# Side-chain edits to a minibinder against a ComF family protein

The starting design was a helical minibinder of 69 residues, modelled against a ComF family protein from Pseudomonadota. Every structure and binding call here came from prediction, and none was measured.

Target: MLPTACVVCGRAEHVRLCDGCRADLPHSGSACPVCAINCPGGQVCGACLTRPPAFDATVAAFRYAHPVDRLIQSLKYGHDLAVAHALGGIMAQVRPTARFDLIMPVPLHRARLAQRGFNQSVELARAMVGRGVEAICLDGLVRHRATMPQAGLSLTERRRNLRRAFVPRRTFVGQSVLVVDDVMTTGATLDAVARCLKQAGAREVVNLVCARTPAPR

Starting binder: VAEELPPDGLIEAGAEYAERRGLRRLARWYRRSLRTPEGRRLGLRYARAQAKKRSFREFLRRYIRRVLR

Co-folded model of the target and the binder:
């Protein structure tokens, strides 16, 4: 008798996201197939043509806009699993159709994980896979805390810091990996993850993100 | 390995690779790139960069055996 509530509008529903709110979400439009930045005609964007990232493709479920930005914040700071189920369900619908050997949520810094108590990308990945057969890899990659503030660093220095941020705890020889994250901003974190995975032998790295922001101006 | 295919053939290989992986937007982009000379230039540039990556290079070896005998 107690219905679930729509995570957007709050109406009593039998689903966590009603059809009306789902239709109104800022779904990803025409986007670069490599980095998912908004791109007319779905072309590979100039940045990806000039400096191809280490990952092979990116699929974003949404543009980072209202109300998805608020829902992601609710997941991050409120541990709202109803939101994880709603967003992860849509990620399952838009993900690449091929099977991957591993599903890998982007690891959170140890300090942030201790502070927050959970990793939102793990929750999204669990909801996206659901009863699926793909293994979720939680401990194959470790994220070290950055020891230097990123403010005041050049772009080159920031890239070097990210290259050292991830350490593999196993090899990935010949494996295909679907990397899951909540928000993609510049793509630098995902490029660092992909670089690390490929150096450890991964055959293919594809990103699935909940929301994509535009590049900083 | 990539040099064993003509330019349009390499773009077509890129499209087939993307299709097999369920990367529909990338596959569509490769196939649309064959429609114009500028599209061919960009598609070829990107496919050549991808041929340096292990996953596409391994796919290309099998693809070439199948299409070029």
């Amino acid at each position: 008798m107690l219905p679930t509530a729509c995570v957007v509008c709050g109406r009593a529903e039998h689903v966590r996201l009603c059809d009306g709110c789902r239709a109104d979400l800022p779904h990803s439009g025409s986007a670069c197939p490599v980095c998912a930045i908004n791109c007319p005609g779905g072309q590979v964007c100039g940045a990806c043509l000039t400096r191809p990232p280490a990952f092979d493709a990116t699929v974003a479920a949404f543009r980072y806009a209202h109300p998805v930005d608020r829902l992601i914040q609710s997941l991050k700071y409120g541990h709202d699993l109803a939101v994880a189920h709603a967003l992860g369900g849509i990620m399952a619908q838009v993900r690449p159709t091929a099977r991957f050997d591993l599903i890998m949520p982007v690891p959170l810094h140890r300090a942030r994980l201790a502070q927050r108590g959970f990793n939102q990308s793990v929750e999204l990945a669990r909801a996206m896979v659901g009863r699926g057969v793909e293994a979720i890899c939680l401990d194959g990659l470790v994220r070290h805390r950055a020891t230097m503030p990123q403010a005041g660093l050049s772009l080159t220095e920031r890239r070097r810091n990210l290259r050292r941020a991830f350490v593999p705890r196993r090899t990935f020889v010949g494996q295909s990996v679907l990397v899951v994250d909540d928000v993609m901003t510049t793509g630098a974190t995902l490029d660092a993850v992909a670089r690390c995975l490929k150096q450890a032998g991964a055959r293919e790295v594809v990103n699935l993100v909940c929301a994509r922001t535009p590049a900083p101006r | 390995v990539a040099e064993e295919l003509p330019p349009d053939g390499l773009i077509e290989a890129g499209a087939e690779y993307a299709e097999r992986r369920g990367l529909r937007r990338l596959a569509r982009w490769y196939r649309r790139s064959l429609r114009t000379p500028e599209g061919r230039r960009l598609g070829l540039r990107y496919a050549r960069a991808q041929a340096k990556k292990r996953s596409f290079r391994e796919f290309l070896r099998r693809y070439i055996r199948r299409v070029l005998r």

The binder sat mostly on target loops. From its first helix, R21 formed a salt bridge with target E204 and a hydrogen bond to the backbone of target R99, while L23 in the following loop lay against target A57, P96 and V206. In the second helix, R25 hydrogen-bonded to target S28 and G29, L26 met target P33, and W29 covered target Q43 and V44. The third helix set L42, R45 and Y46 around target L49. Further along, binder K53, R54 and S55 hydrogen-bonded to the target backbone at P53, G201 and R203, respectively.

Each trial made one edit to the template, meaning the best binder so far, and was compared with it.

## 1. G22M

Binder G22, in the loop after the first helix, grazed target P96, T97 and A98. With methionine there, predicted affinity fell sharply. The variant could not be placed reliably on the target, so no contacts explained the loss. The loop may have needed glycine's small size or backbone freedom.

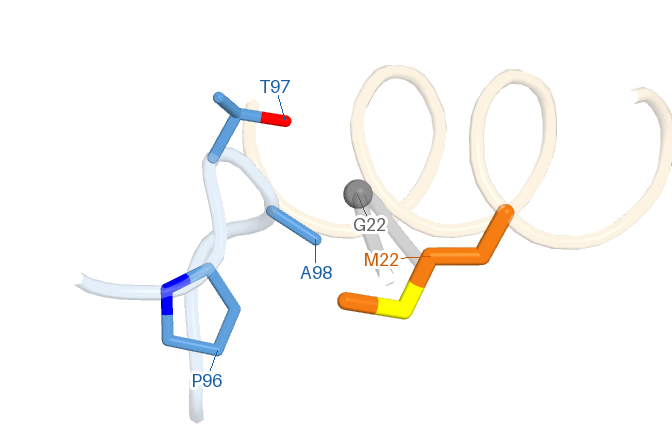
G22M laid onto the template's pose, with the old residue gray, the new one orange, and target P96, T97 and A98 blue. Dashes in these pictures mark polar contacts in a single prediction; the text goes by what most predictions agree on, which may be fewer bonds.

## 2. S55K

Lysine replaced S55 in the binder's fourth helix, which had rested against target R203 and hydrogen-bonded to its backbone. Predicted affinity was about the same, and the template was retained. K55 only brushed R203, and binder R54 lost its bond to target G201, apparently at little net cost.

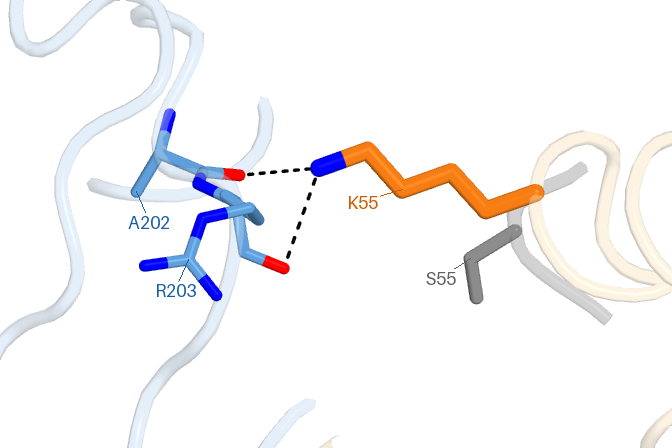
S55K near target A202 and R203, with the old binder laid onto the new pose.

## 3. G22Y

The binder's loop glycine, at the edge of target P96, T97 and A98, became tyrosine. The result was a large predicted loss. No dependable binding arrangement emerged, and the ring plausibly suited this turn no better than methionine had.

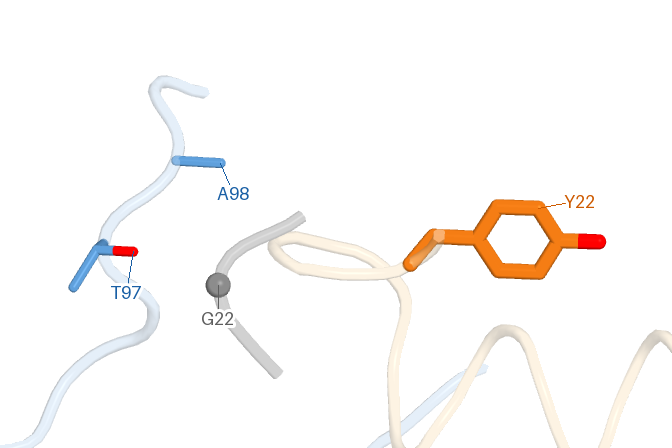
G22Y laid onto the template's pose, beside target T97 and A98.

## 4. S55A

Alanine removed the hydroxyl from binder S55, the residue bonded to the backbone of target R203. The variant was a far better predicted binder and became the template. A55 stayed against R203, which also gained a contact with binder R54 and a salt bridge with binder E58. Alanine favors helices and has no polar side chain to strip of water, so it may have helped the fourth helix settle against the target.

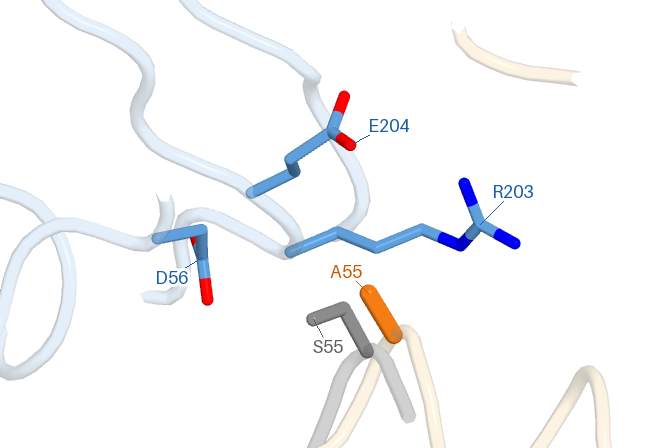
S55A with target D56, R203 and E204.

## 5. G22Q

On the template carrying A55, glutamine replaced G22, which lightly touched target P96, T97 and A98. The predicted effect was strongly negative. The binder's placement was again uncertain. A polar side chain had now fared like the more hydrophobic ones, suggesting a problem of shape.

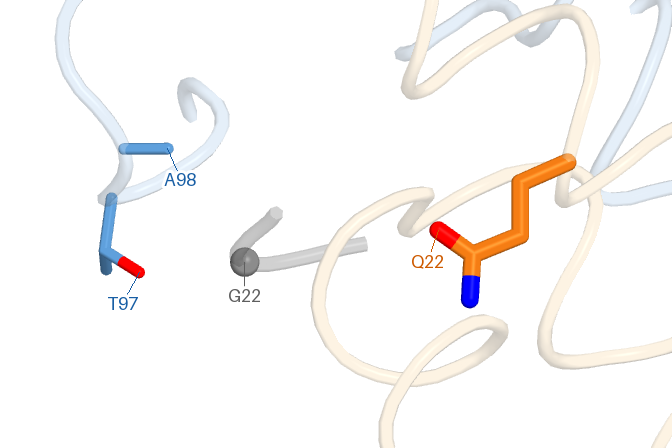
G22Q laid onto the template's pose, beside target T97 and A98.

## 6. R25T

Binder R25 hydrogen-bonded to the backbone of target S28 and G29 and leaned on target P33. When it became threonine, the modelled interaction got weaker. T25 kept the P33 contact but made neither hydrogen bond, probably because it was too short to reach that part of the target loop.

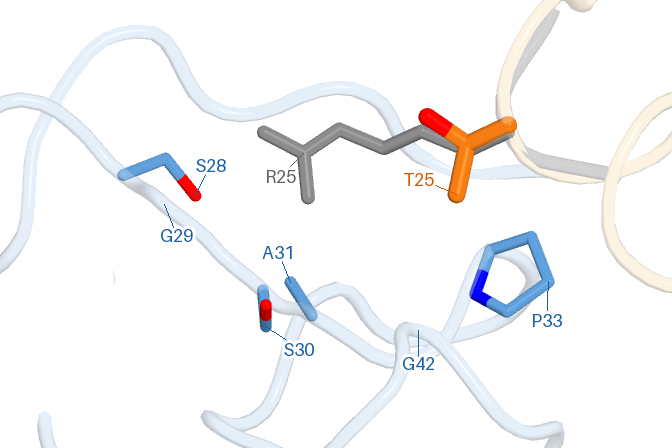
R25T with target S28, G29, S30, A31, P33 and G42.

## 7. K53W

Tryptophan replaced binder K53, a loop residue that bonded to the backbone of target P53 and sat near the like charge of target K198. Predicted affinity fell steeply. W53 lay against target A54 and K198, but the P53 bond was gone, as were bonds from binder Y17 to target E204 and from binder R25 to target G29. The bulky ring may have shifted the binder enough to outweigh any relief of charge repulsion.

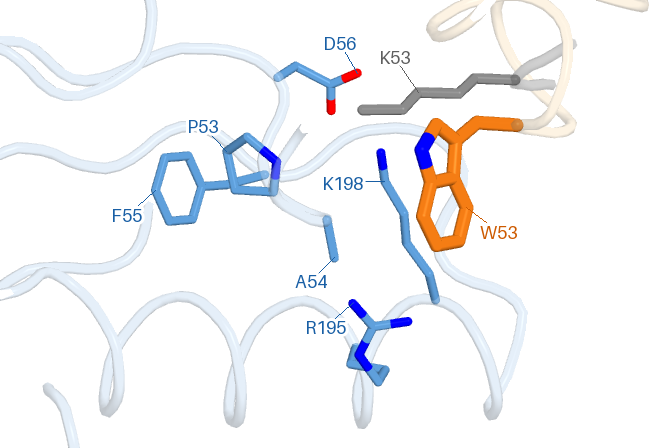
K53W with target P53, A54, F55, D56, R195 and K198.

## 8. L23Y

Binder L23, nestled against target A57 and P96, was changed to tyrosine. This made a much poorer predicted binder. Y23 touched target D56, A57 and V206 and hydrogen-bonded to target E204, but it left P96, and binder Y17, R21 and R54 all lost hydrogen bonds. The larger side chain seemed to make its contacts at the expense of the surrounding interface.

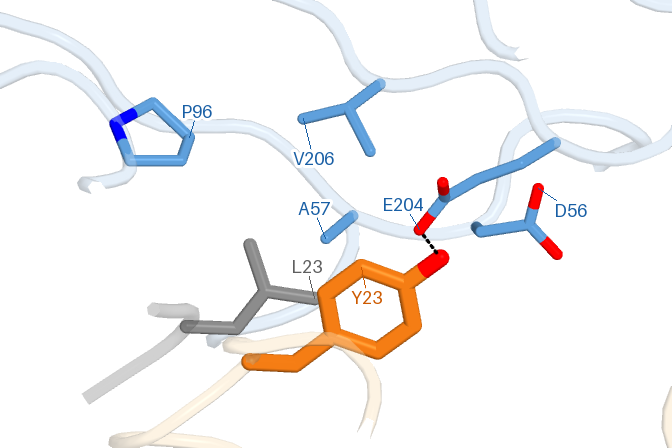
L23Y with target D56, A57, P96, E204 and V206.

## 9. R25K

Lysine took the place of binder R25, which reached target S28, G29 and P33. Predicted affinity rose, and the edit joined S55A in the template. K25 hydrogen-bonded to S28 and the backbone of G29 without resting on P33. It preserved the reach and charge that threonine lacked, and its compact tip may have fitted the loop better than arginine's, though the contacts did not establish this.

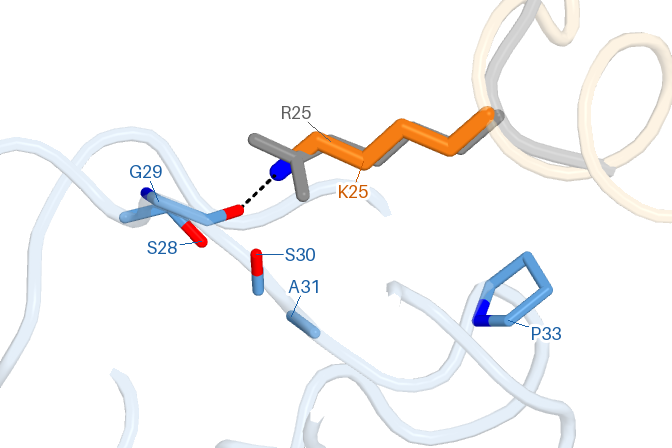
R25K with target S28, G29, S30, A31 and P33.

## 10. R20H

R20, in the binder's first helix, made only glancing contact with target A98. Changing it to histidine had no appreciable predicted effect, and arginine stayed. H20 was just as marginal to A98, consistent with a position that contributed little to the interface.

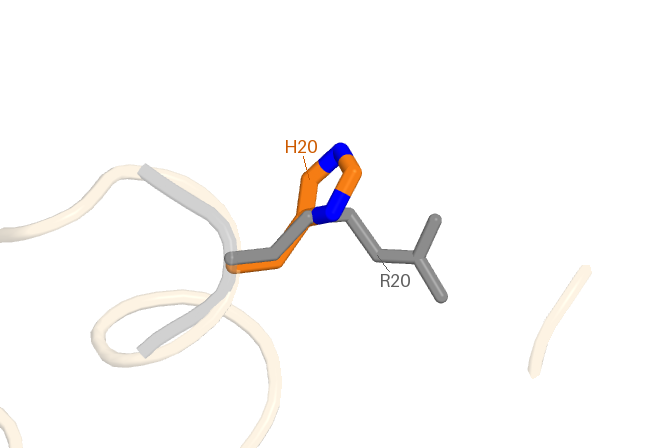
R20H, with no target residue close enough to be drawn.

## 11. R54V

Binder R54 bonded to the backbone of target G201 and lay alongside target R203. With valine substituted, the modelled interaction was about as strong as before, and the edit was not carried forward. V54 kept the R203 contact and lost the G201 bond. A new salt bridge between binder K53 and target D56 may have compensated.

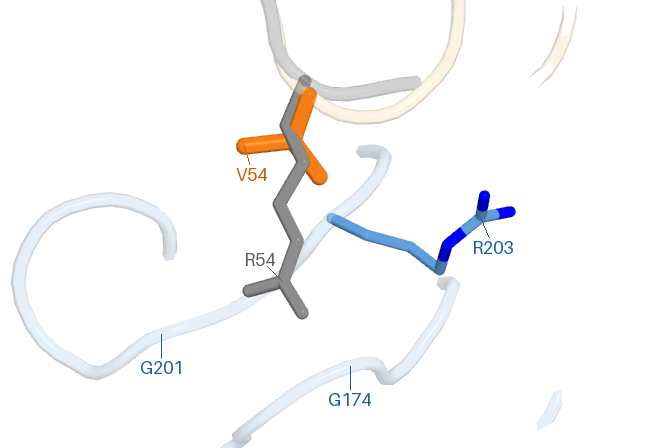
R54V with target G174, G201 and R203.

## 12. Y46F

In the binder's third helix, Y46 pressed against target V34, V44 and L49. Replacing it with phenylalanine brought a predicted gain, and the template now carried A55, K25 and F46. The ring met the same residues, so the contacts alone did not explain the gain. This hydrophobic patch probably preferred a ring without a hydroxyl, which is costly to bury without a partner.

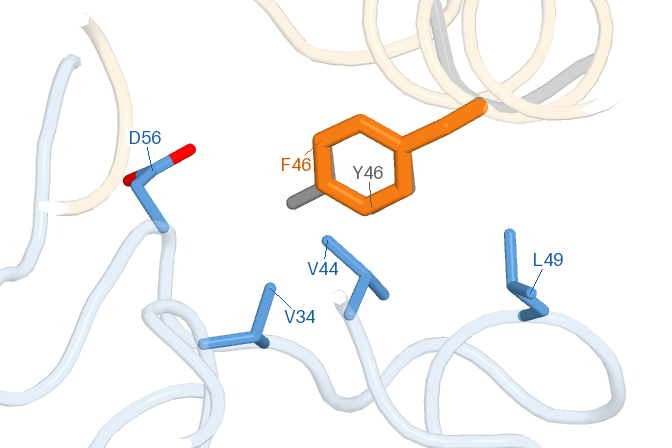
Y46F with target V34, V44, L49 and D56.

## 13. G22Y

Tyrosine was tried at binder position 22 on the updated template, where glycine still skimmed target P96, T97 and A98. The modelled interaction got much weaker. As before, the variant had no reliable placement, suggesting that edits elsewhere had not relaxed the constraint on this loop.

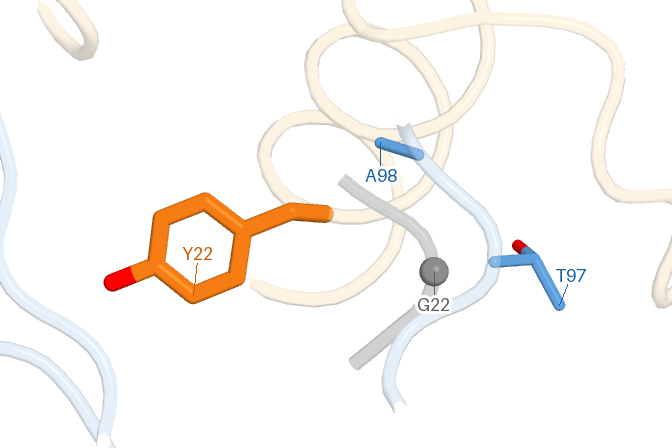
G22Y laid onto the updated template's pose, beside target T97 and A98.

## 14. G22H

Histidine was next to replace binder G22 beside target P96, T97 and A98. The predicted loss was large. This time the contacts could be read: H22 rested on A98, while binder L23 left target P96, and binder Y17 and R21 lost their hydrogen bonds to target E204 and R99. Accommodating a side chain here appeared to pull the neighboring residues out of position.

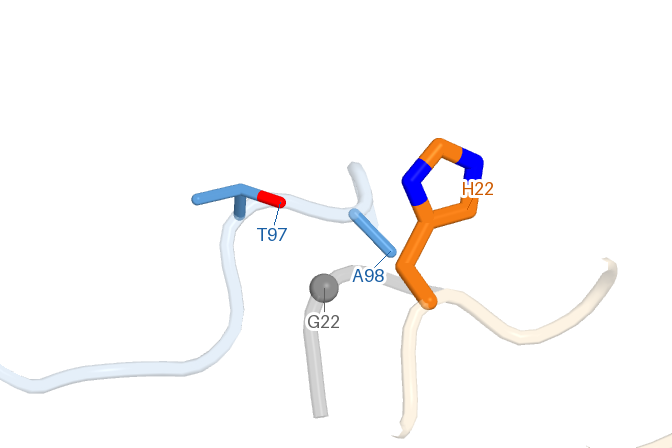
G22H with target T97 and A98.

## 15. A55K

Binder A55 sat against target R203 and E204, its backbone hydrogen-bonded to that of R203. With lysine in its place, predicted affinity fell a long way. K55 still touched both residues, but the backbone bond disappeared and binder E58 no longer lay against R203. Lysine had roughly matched serine in trial 2, so this loss probably reflected giving up alanine's advantage.

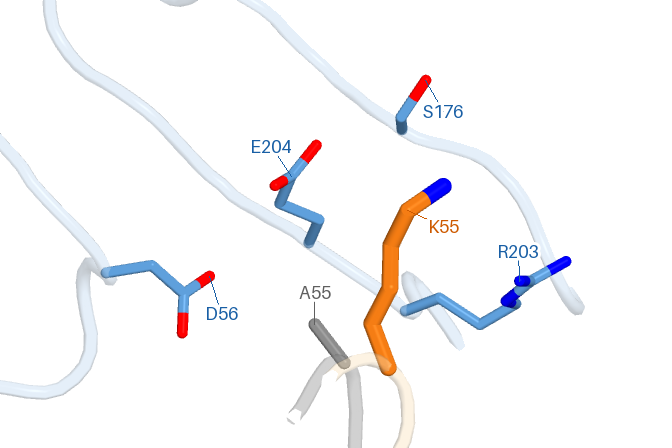
A55K with target D56, S176, R203 and E204.

## 16. A55E

Glutamate replaced the same binder alanine, next to target R203 and E204. The variant was a far poorer predicted binder. E55 formed a salt bridge with R203, yet the backbone bond was lost, along with the close fit of binder R54 and E58 against that arginine. A complementary charge apparently could not substitute for a snugly seated helix.

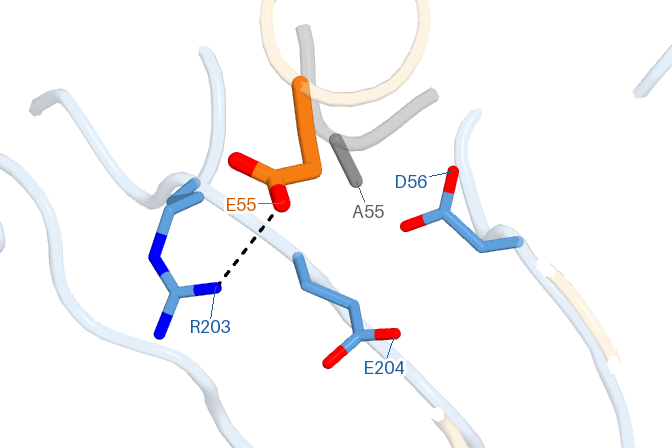
A55E with target D56, R203 and E204.

## 17. W29S

Binder W29, which covered target Q43 and V44, was reduced to serine. Predicted affinity held roughly level, and the template kept tryptophan. S29 touched target P33 and hydrogen-bonded to the backbone of target G42, while binder R21 gained a backbone bond with target A98. These contacts may have offset the missing ring.

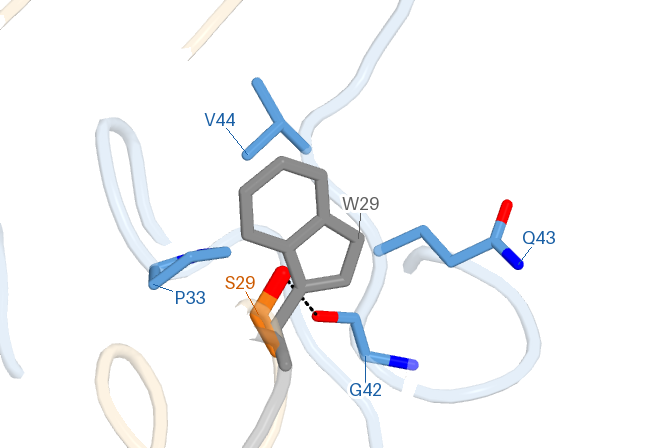
W29S with target P33, G42, Q43 and V44.

## 18. K25Y

Tyrosine replaced binder K25, which hydrogen-bonded to target S28 and G29. The predicted effect was negative, and lysine stayed. Y25 made only faint contact with target P33 and neither hydrogen bond. As with threonine, the likely cause was losing hold of that target loop.

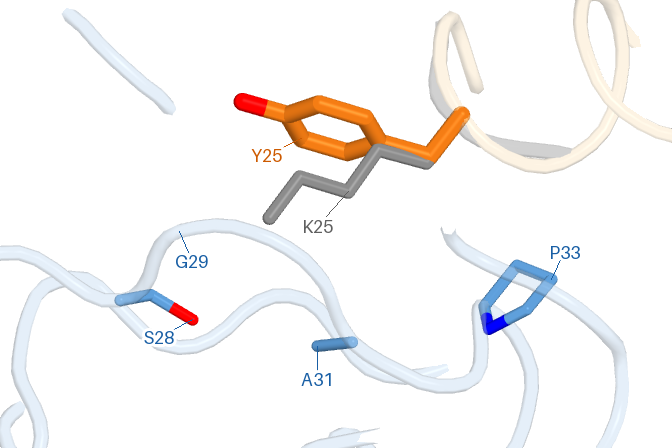
K25Y with target S28, G29, A31 and P33.

## The final design

The best design was the template from trial 12, carrying S55A, R25K and Y46F. It was a far better predicted binder than the start, and its interface was modelled with confidence.

Final binder: VAEELPPDGLIEAGAEYAERRGLRKLARWYRRSLRTPEGRRLGLRFARAQAKKRAFREFLRRYIRRVLR

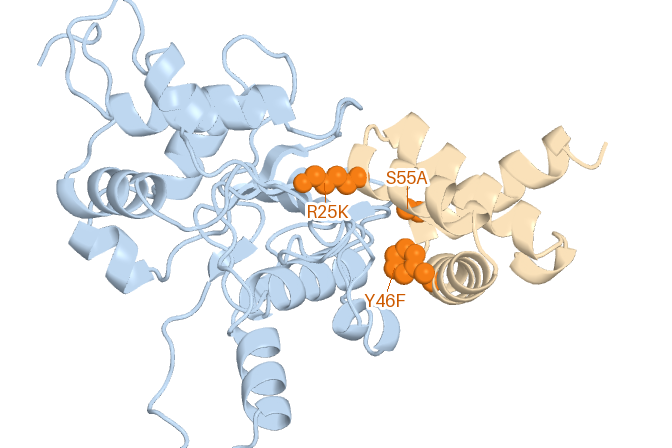
The whole final complex, with the target pale blue, the binder pale orange, and the side chains changed by R25K, Y46F and S55A as orange spheres.

## What this target wants from a binder

The predictions favored alanine at binder position 55, close against target R203 and E204, over serine or either charged residue tried. At position 46 they preferred phenylalanine to tyrosine for the hydrophobic patch of target V34, V44 and L49. At position 25 they favored a long, positive hydrogen-bond donor reaching target S28 and G29, with lysine ahead of arginine.

They also favored keeping binder G22, a leucine at 23 against target A57 and P96, and a lysine at 53 bonded to the target backbone, although the latter two were each compared only with a bulky aromatic. Binder Y17 and R21 were never edited, but their hydrogen bonds to target E204 and R99 went missing in some of the large predicted losses. Positions 20, 29 and 54 each tolerated the one substitution tried.

The changes to avoid, on these predictions, were adding a side chain at binder position 22, placing large aromatics at 23, 25 or 53, shortening 25, and putting a polar or charged residue at 55.